Q: What are the target and the starting design?

A: The target is the phage tail protein GpE+E from Pseudomonadota, possibly just one domain, and the binder is a helical minibinder of 75 residues.

Q: Here is the target: MSQTPKTVTIPLEEPILRGEQKIDQLTLRRPQAGELRGVRLAELTNGDVGAVLAVLPRISSPILTPTEAAELDPVDLAAATSEIIGFFMTKPQRQELEARKSSY

And the starting binder: SAEIIRQIEQLKRFREGFLVIVGAHEKKVQKKIDKGVSEKKVQRYIKRFNKHAQKPYDQINIMIETLEAELAALN

How do they sit together?

A: The binder's third helix lies along the target from E13 and V75, past S82 and I85, to R100 and Y104. Its first helix and following loop cover target L41, P74 and T81. All structures and binding effects here are computed estimates awaiting experimental confirmation. Each mutant is compared with the reference, the best design so far. Substituted residues belong to the binder, and their partners to the target.

Q: What happens with L11→F, H25→D and E65→W? L11 grazes target L41, H25 rests on P74, and E65 forms a salt bridge with R100.

A: Predicted affinity decreases sharply, and no reliable binding arrangement emerges. Tryptophan cannot keep that salt bridge, but any of the three could be responsible.

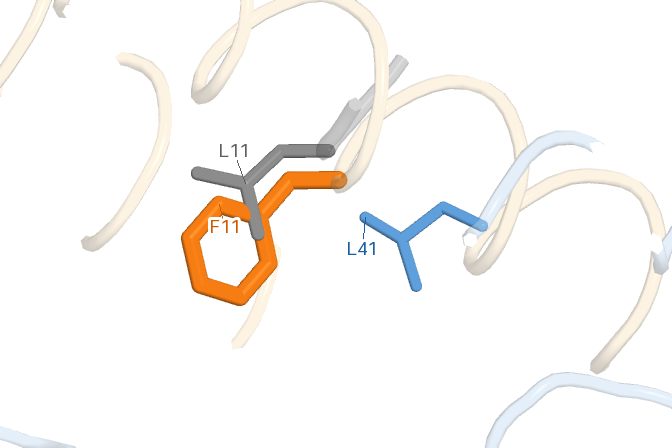
L11→F near target L41, overlaid on the earlier pose, with the old side chain gray, the new one orange and target residues blue. The close-ups each come from a single predicted structure, whose polar contacts are dashed; the description keeps to bonds found in a majority of the models.

Q: What about I21→L, I62→L and M63→W? I21 touches P74 and L77, I62 lies against Q93, E96, L97 and R100, and M63 meets F88, M89 and Q93.

A: This mutant scores below the reference. The binder shifts, leaving L21 on L77, W63 on L97 and L62 without a lasting partner. The new shapes probably fit less closely.

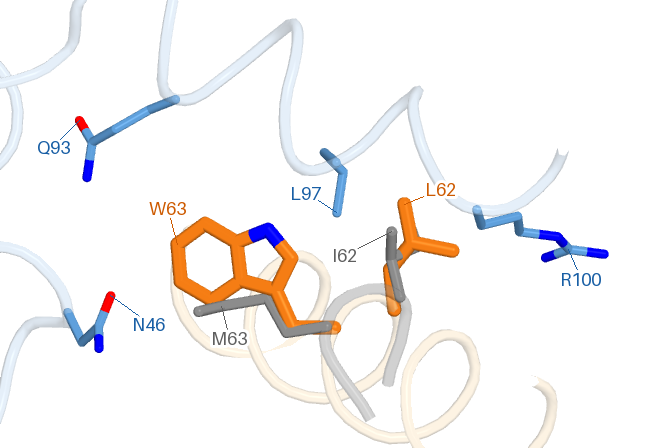
M63→W and I62→L near target Q93, L97 and R100, with the old binder overlaid on the new pose.

Q: I60 packs against target I85. What does I60→H do?

A: It is expected to enhance affinity and becomes the reference. Histidine keeps I85, reaches N46 and hydrogen-bonds to the backbone of target T45. Binder F14 loses several hydrophobic contacts, so the new polar anchor probably outweighs them.

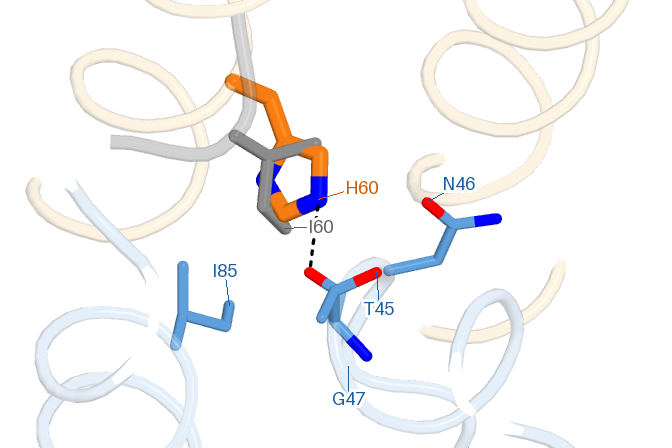
I60→H with target T45, N46 and I85.

Q: And F14→Y, Q54→R and Q59→I? F14 now touches N46 and G47, Q54 has no stable partner, and Q59 lies on I85, M89 and L97 while bonding to the S82 backbone.

A: Predicted affinity increases, and all three are carried forward. Y14 meets E43 and N46, R54 hydrogen-bonds to Y104, and I59 keeps the hydrophobic partners. Isoleucine plausibly suits that greasy patch, though its share of the gain is unknown.

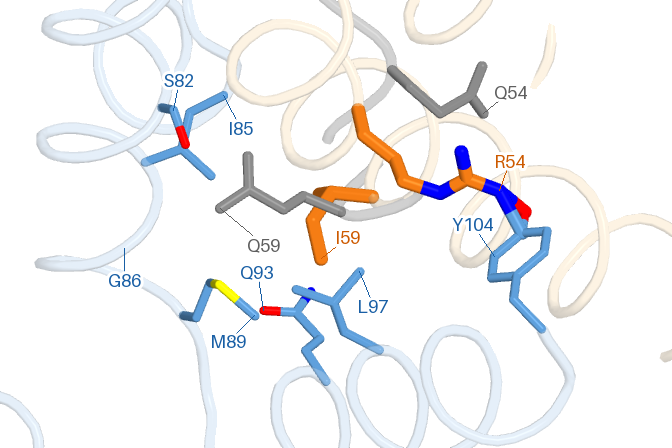
Q59→I and Q54→R with target I85, M89, L97 and Y104.

Q: How do Q7→R, I21→P and K55→Q fare? Q7 is free, I21 touches target V49, P74 and L77, and K55 rests on S82 and L97.

A: They score far below the reference. R7 only brushes N46, Q55 bonds to S82, and P21 loses its packing. Proline may distort the loop, which the contacts alone cannot establish.

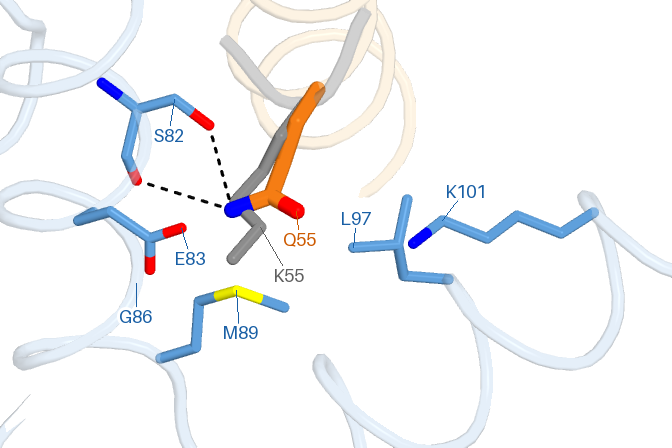
K55→Q with target S82, L97 and K101.

Q: What of I21→E, R44→D and R48→Y? Besides the I21 packing, both arginines pair with target E13, and R48 also touches V75 and bonds to the P11 backbone.

A: A large decrease in affinity is predicted, with no dependable placement of the binder. Removing both positive charges and adding acids probably clashes with this acidic region.

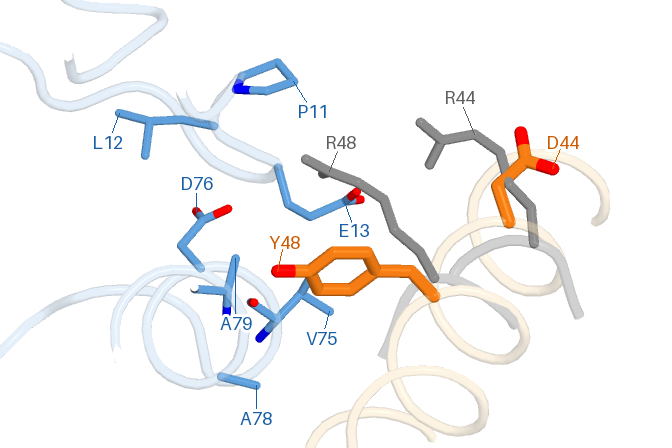
R48→Y and R44→D near target P11, E13 and V75, overlaid on the earlier pose.

Q: Suppose K55→Q comes with P56→A, where P56 touches S82 and I85 and K55 still lies on S82 and L97?

A: The pair is superior by the score and is kept. Q55 adds a hydrogen bond to K101, while A56 touches only S82. Glutamine may suit a neighboring lysine better, and alanine may regularize the helix. The earlier loss with Q55 thus probably reflects its companions.

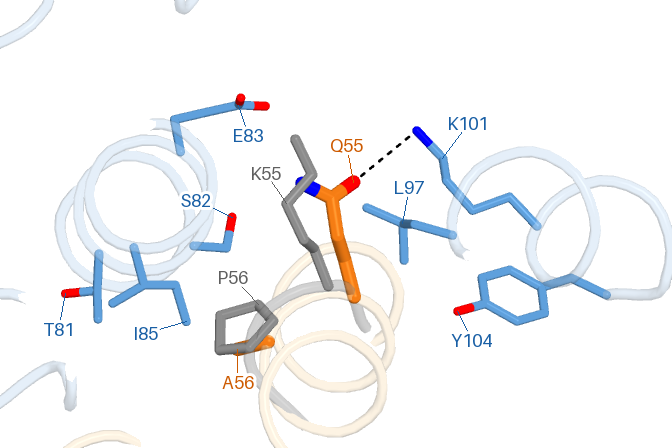
K55→Q and P56→A with target S82, I85 and K101.

Q: F18 covers A78 and T81, and H52 covers A78 and A79. What do F18→I and H52→Y change?

A: Predicted affinity is essentially unchanged, so the reference stays. Both keep their partners and Y52 adds S82, suggesting some tolerance of shape here.

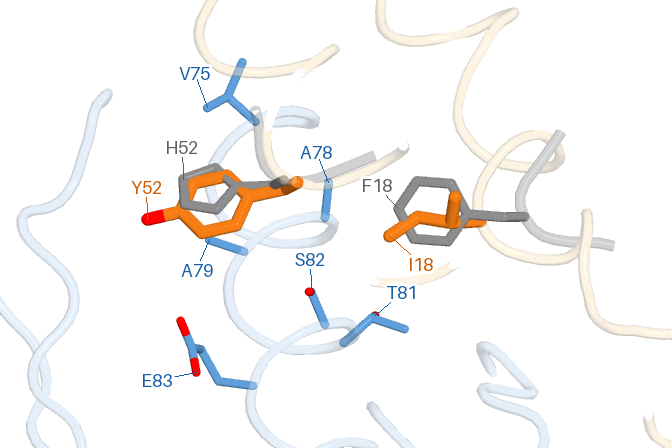
H52→Y and F18→I with target A78, A79, T81 and S82.

Q: K28 pairs with target D73, and R54 lies on Y104. What follows from K28→D and R54→M?

A: They are expected to reduce affinity greatly. M54 still meets Y104, but D28 sits close to D73. Turning attraction into repulsion is the likelier cause.

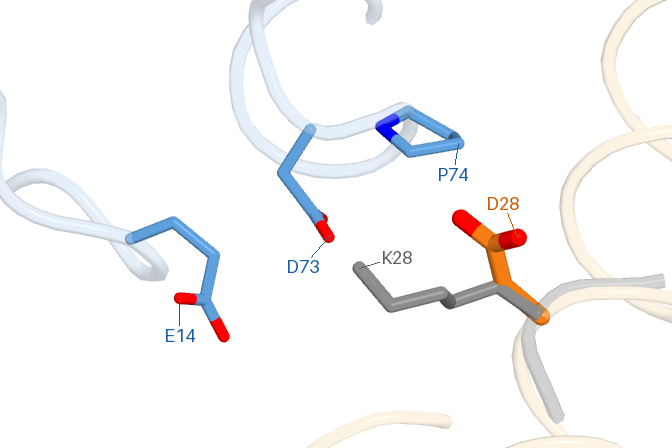
K28→D with target E14, D73 and P74.

Q: Consider Y14→I, Q55→S and I62→V. Y14 touches target N46 and D48, Q55 reaches S82, L97 and K101, and I62 spans M89 to R100.

A: This mutant is far inferior by the score. I14 stays in contact and S55 bonds to S82, but serine gives up L97 and K101, and valine gives up M89. The shorter side chains probably lack reach.

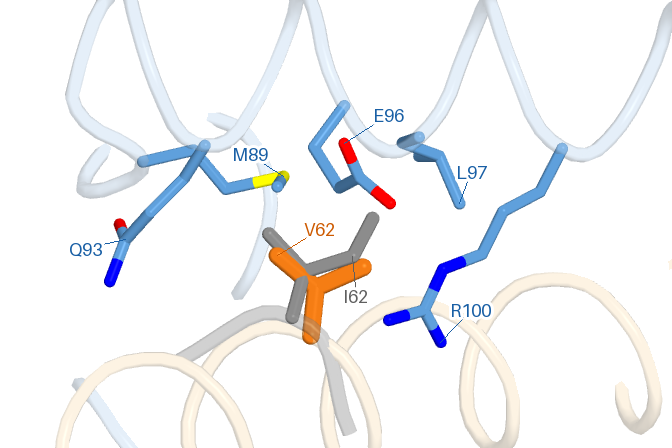
I62→V with target M89, Q93, L97 and R100.

Q: And H52→R, from its place on A78 and A79, with I59→L, on I85, M89 and L97?

A: Predicted affinity decreases steeply. Yet R52 gains a salt bridge with E83, and L59 keeps its partners and adds S82. Elsewhere, hydrogen bonds to target P11 and K101 disappear, but the contacts do not clearly explain so large a drop.

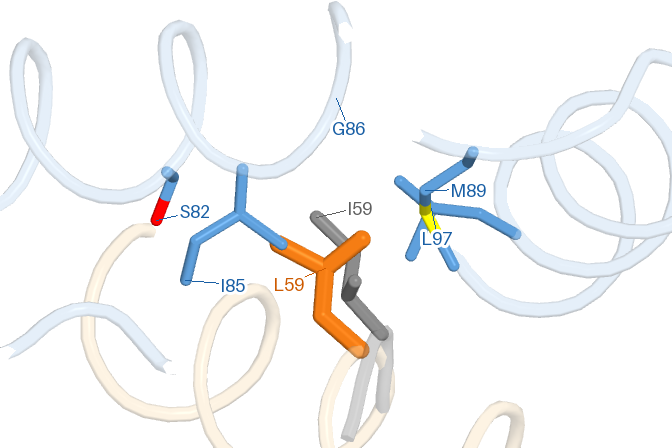
I59→L with target S82, I85, M89 and L97.

Q: What about I21→F, H25→Q and Y45→L? I21 touches target V49, P74, L77 and A78, H25 skims P74 and V75, and Y45 lies on E13 and V75 and bonds to D73.

A: The combination scores below the reference. F21 keeps only V49, Q25 meets P74, and L45 has no hydroxyl for D73. Binder K28 also loses D73, and although K32 takes over, the polar network is probably weaker.

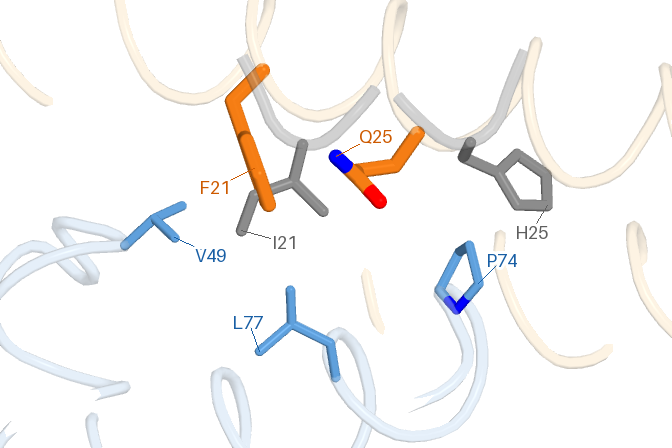
I21→F and H25→Q near target V49, P74 and L77, with the old binder overlaid on the new pose.

Q: With R54 on Y104 and E65 paired with R100, how do R54→P and E65→K do?

A: They are expected to reduce affinity substantially. P54 touches K101 in place of Y104, and K65 puts a positive charge beside R100. Repulsion and a proline within the helix could both contribute.

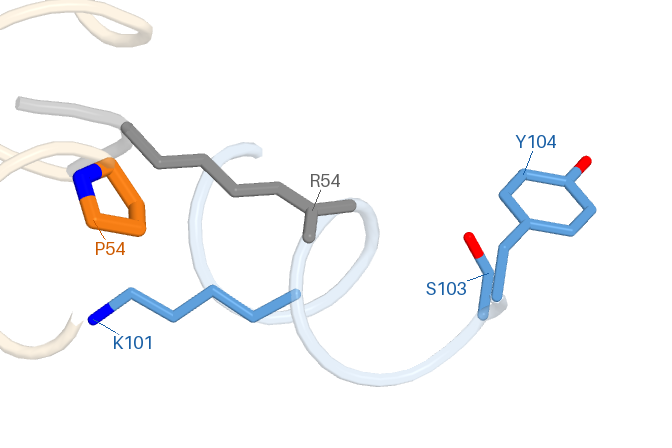
R54→P with target K101, S103 and Y104.

Q: What happens with Q7→R, I21→N and N61→S? Q7 has no partner, I21 packs from target V49 to A78, and N61 grazes R100.

A: Predicted affinity increases, making this the reference. R7 lies on A42 and hydrogen-bonds to target T45 and N46, where H60 also bonds. N21 leaves the interface and S61 remains marginal. Arginine probably helps, though its earlier appearance alongside P21 shows that context matters.

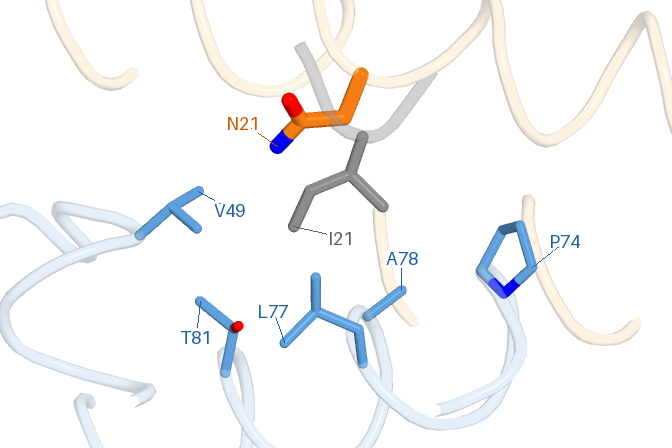
I21→N with target V49, P74, L77 and A78.

Q: And F18→P, where F18 covers A78 and T81, with V37→E, away from the interface?

A: The mutant scores above the reference and replaces it. Neither new residue holds the target, while binder A24 regains P74 and Q55 bonds to S82. A change in loop shape is possible, but direct contacts do not explain the gain.

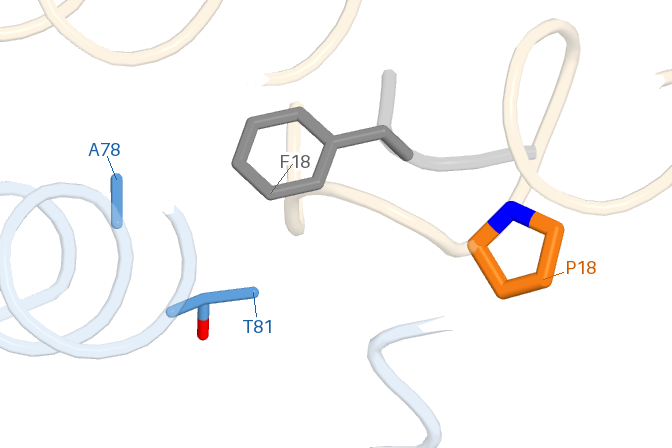
F18→P with target A78 and T81.

Q: Binder F49 rests on V75 and A78. What does F49→Y do?

A: It is inferior by the score. Tyrosine keeps both partners, while Q55 loses its bond to S82. The added hydroxyl may be unwelcome on this nonpolar patch.

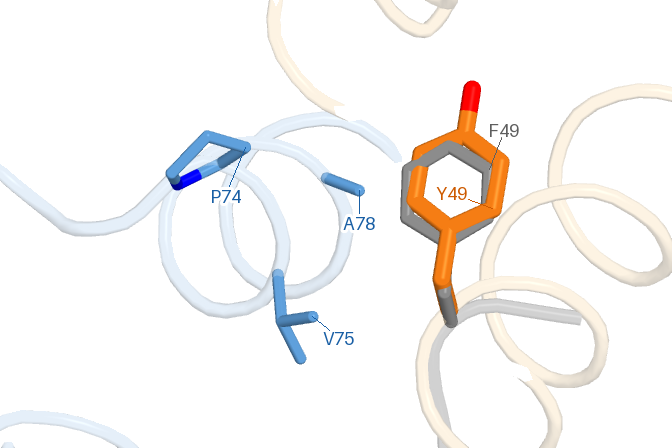
F49→Y with target P74, V75 and A78.

Q: How about R7→L and A24→F? R7 bonds to target A42, T45 and N46, and A24 touches P74.

A: Predicted affinity decreases. F24 still meets P74, but L7 has no lasting contact. Losing arginine's hydrogen bonds is the likely cost.

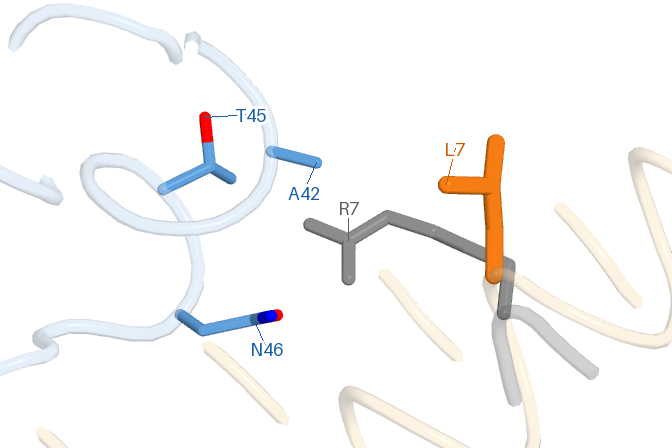
R7→L with target A42, T45 and N46.

Q: Q55 bonds to S82 and K101, and A56 sits against S82. What comes of Q55→K and A56→F?

A: They score far below the reference. K55 pairs with E83 and F56 reaches T81 and I85, but I59 loses I85 and H60 loses its bond to target T45. The bulky ring probably displaces its neighbors.

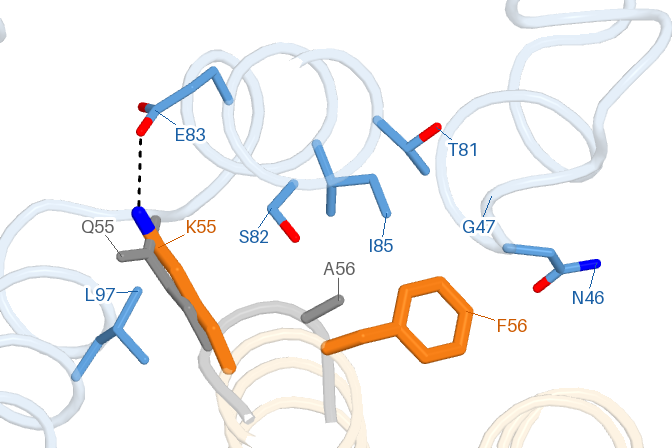
Q55→K and A56→F with target T81, S82, E83 and I85.

Q: Which design is best overall?

A: The one completed by F18→P and V37→E. It also carries Q7→R, F14→Y, I21→N, Q54→R, K55→Q, P56→A, Q59→I, I60→H and N61→S. It scores far above the start, with a confidently predicted interface.

Its sequence is: SAEIIRRIEQLKRYREGPLVNVGAHEKKVQKKIDKGESEKKVQRYIKRFNKHARQAYDIHSIMIETLEAELAALN

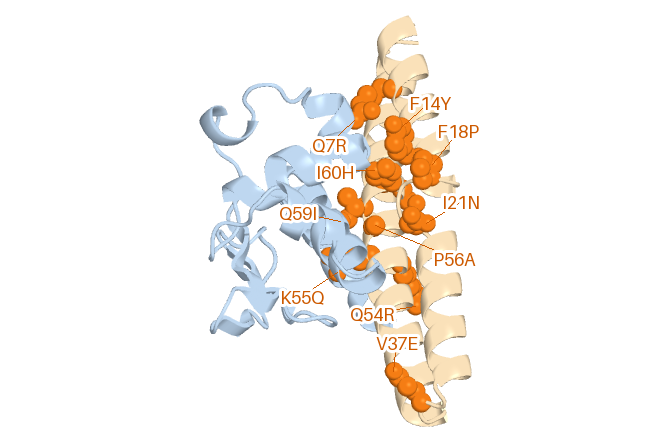
The final complex, with the target pale blue, the binder pale orange and side chains that differ from the start as orange spheres.

Q: What does this target want from a binder?

A: The predictions favor positive binder residues at 28, 44 and 48 facing target E13, E14 and D73, with Y45 bonding to D73, and an acid at 65 facing R100. Between these, they favor phenylalanine at 49 on V75 and A78, and isoleucines at 59 and 62 along the patch formed by I85, M89 and L97. Binder R7 and H60 supply hydrogen bonds around target T45 and N46, as Y14 does to D48 and Q55 to S82 and K101. Position 56 seems best kept small, while packing from 18 and 21 appears dispensable.

The predictions disfavor like charges beside D73 or R100, shorter side chains at 55 and 62, a hydroxyl at 49 and proline at 54. Most of these preferences are inferred from grouped substitutions; only H60 and F49 rest on single changes.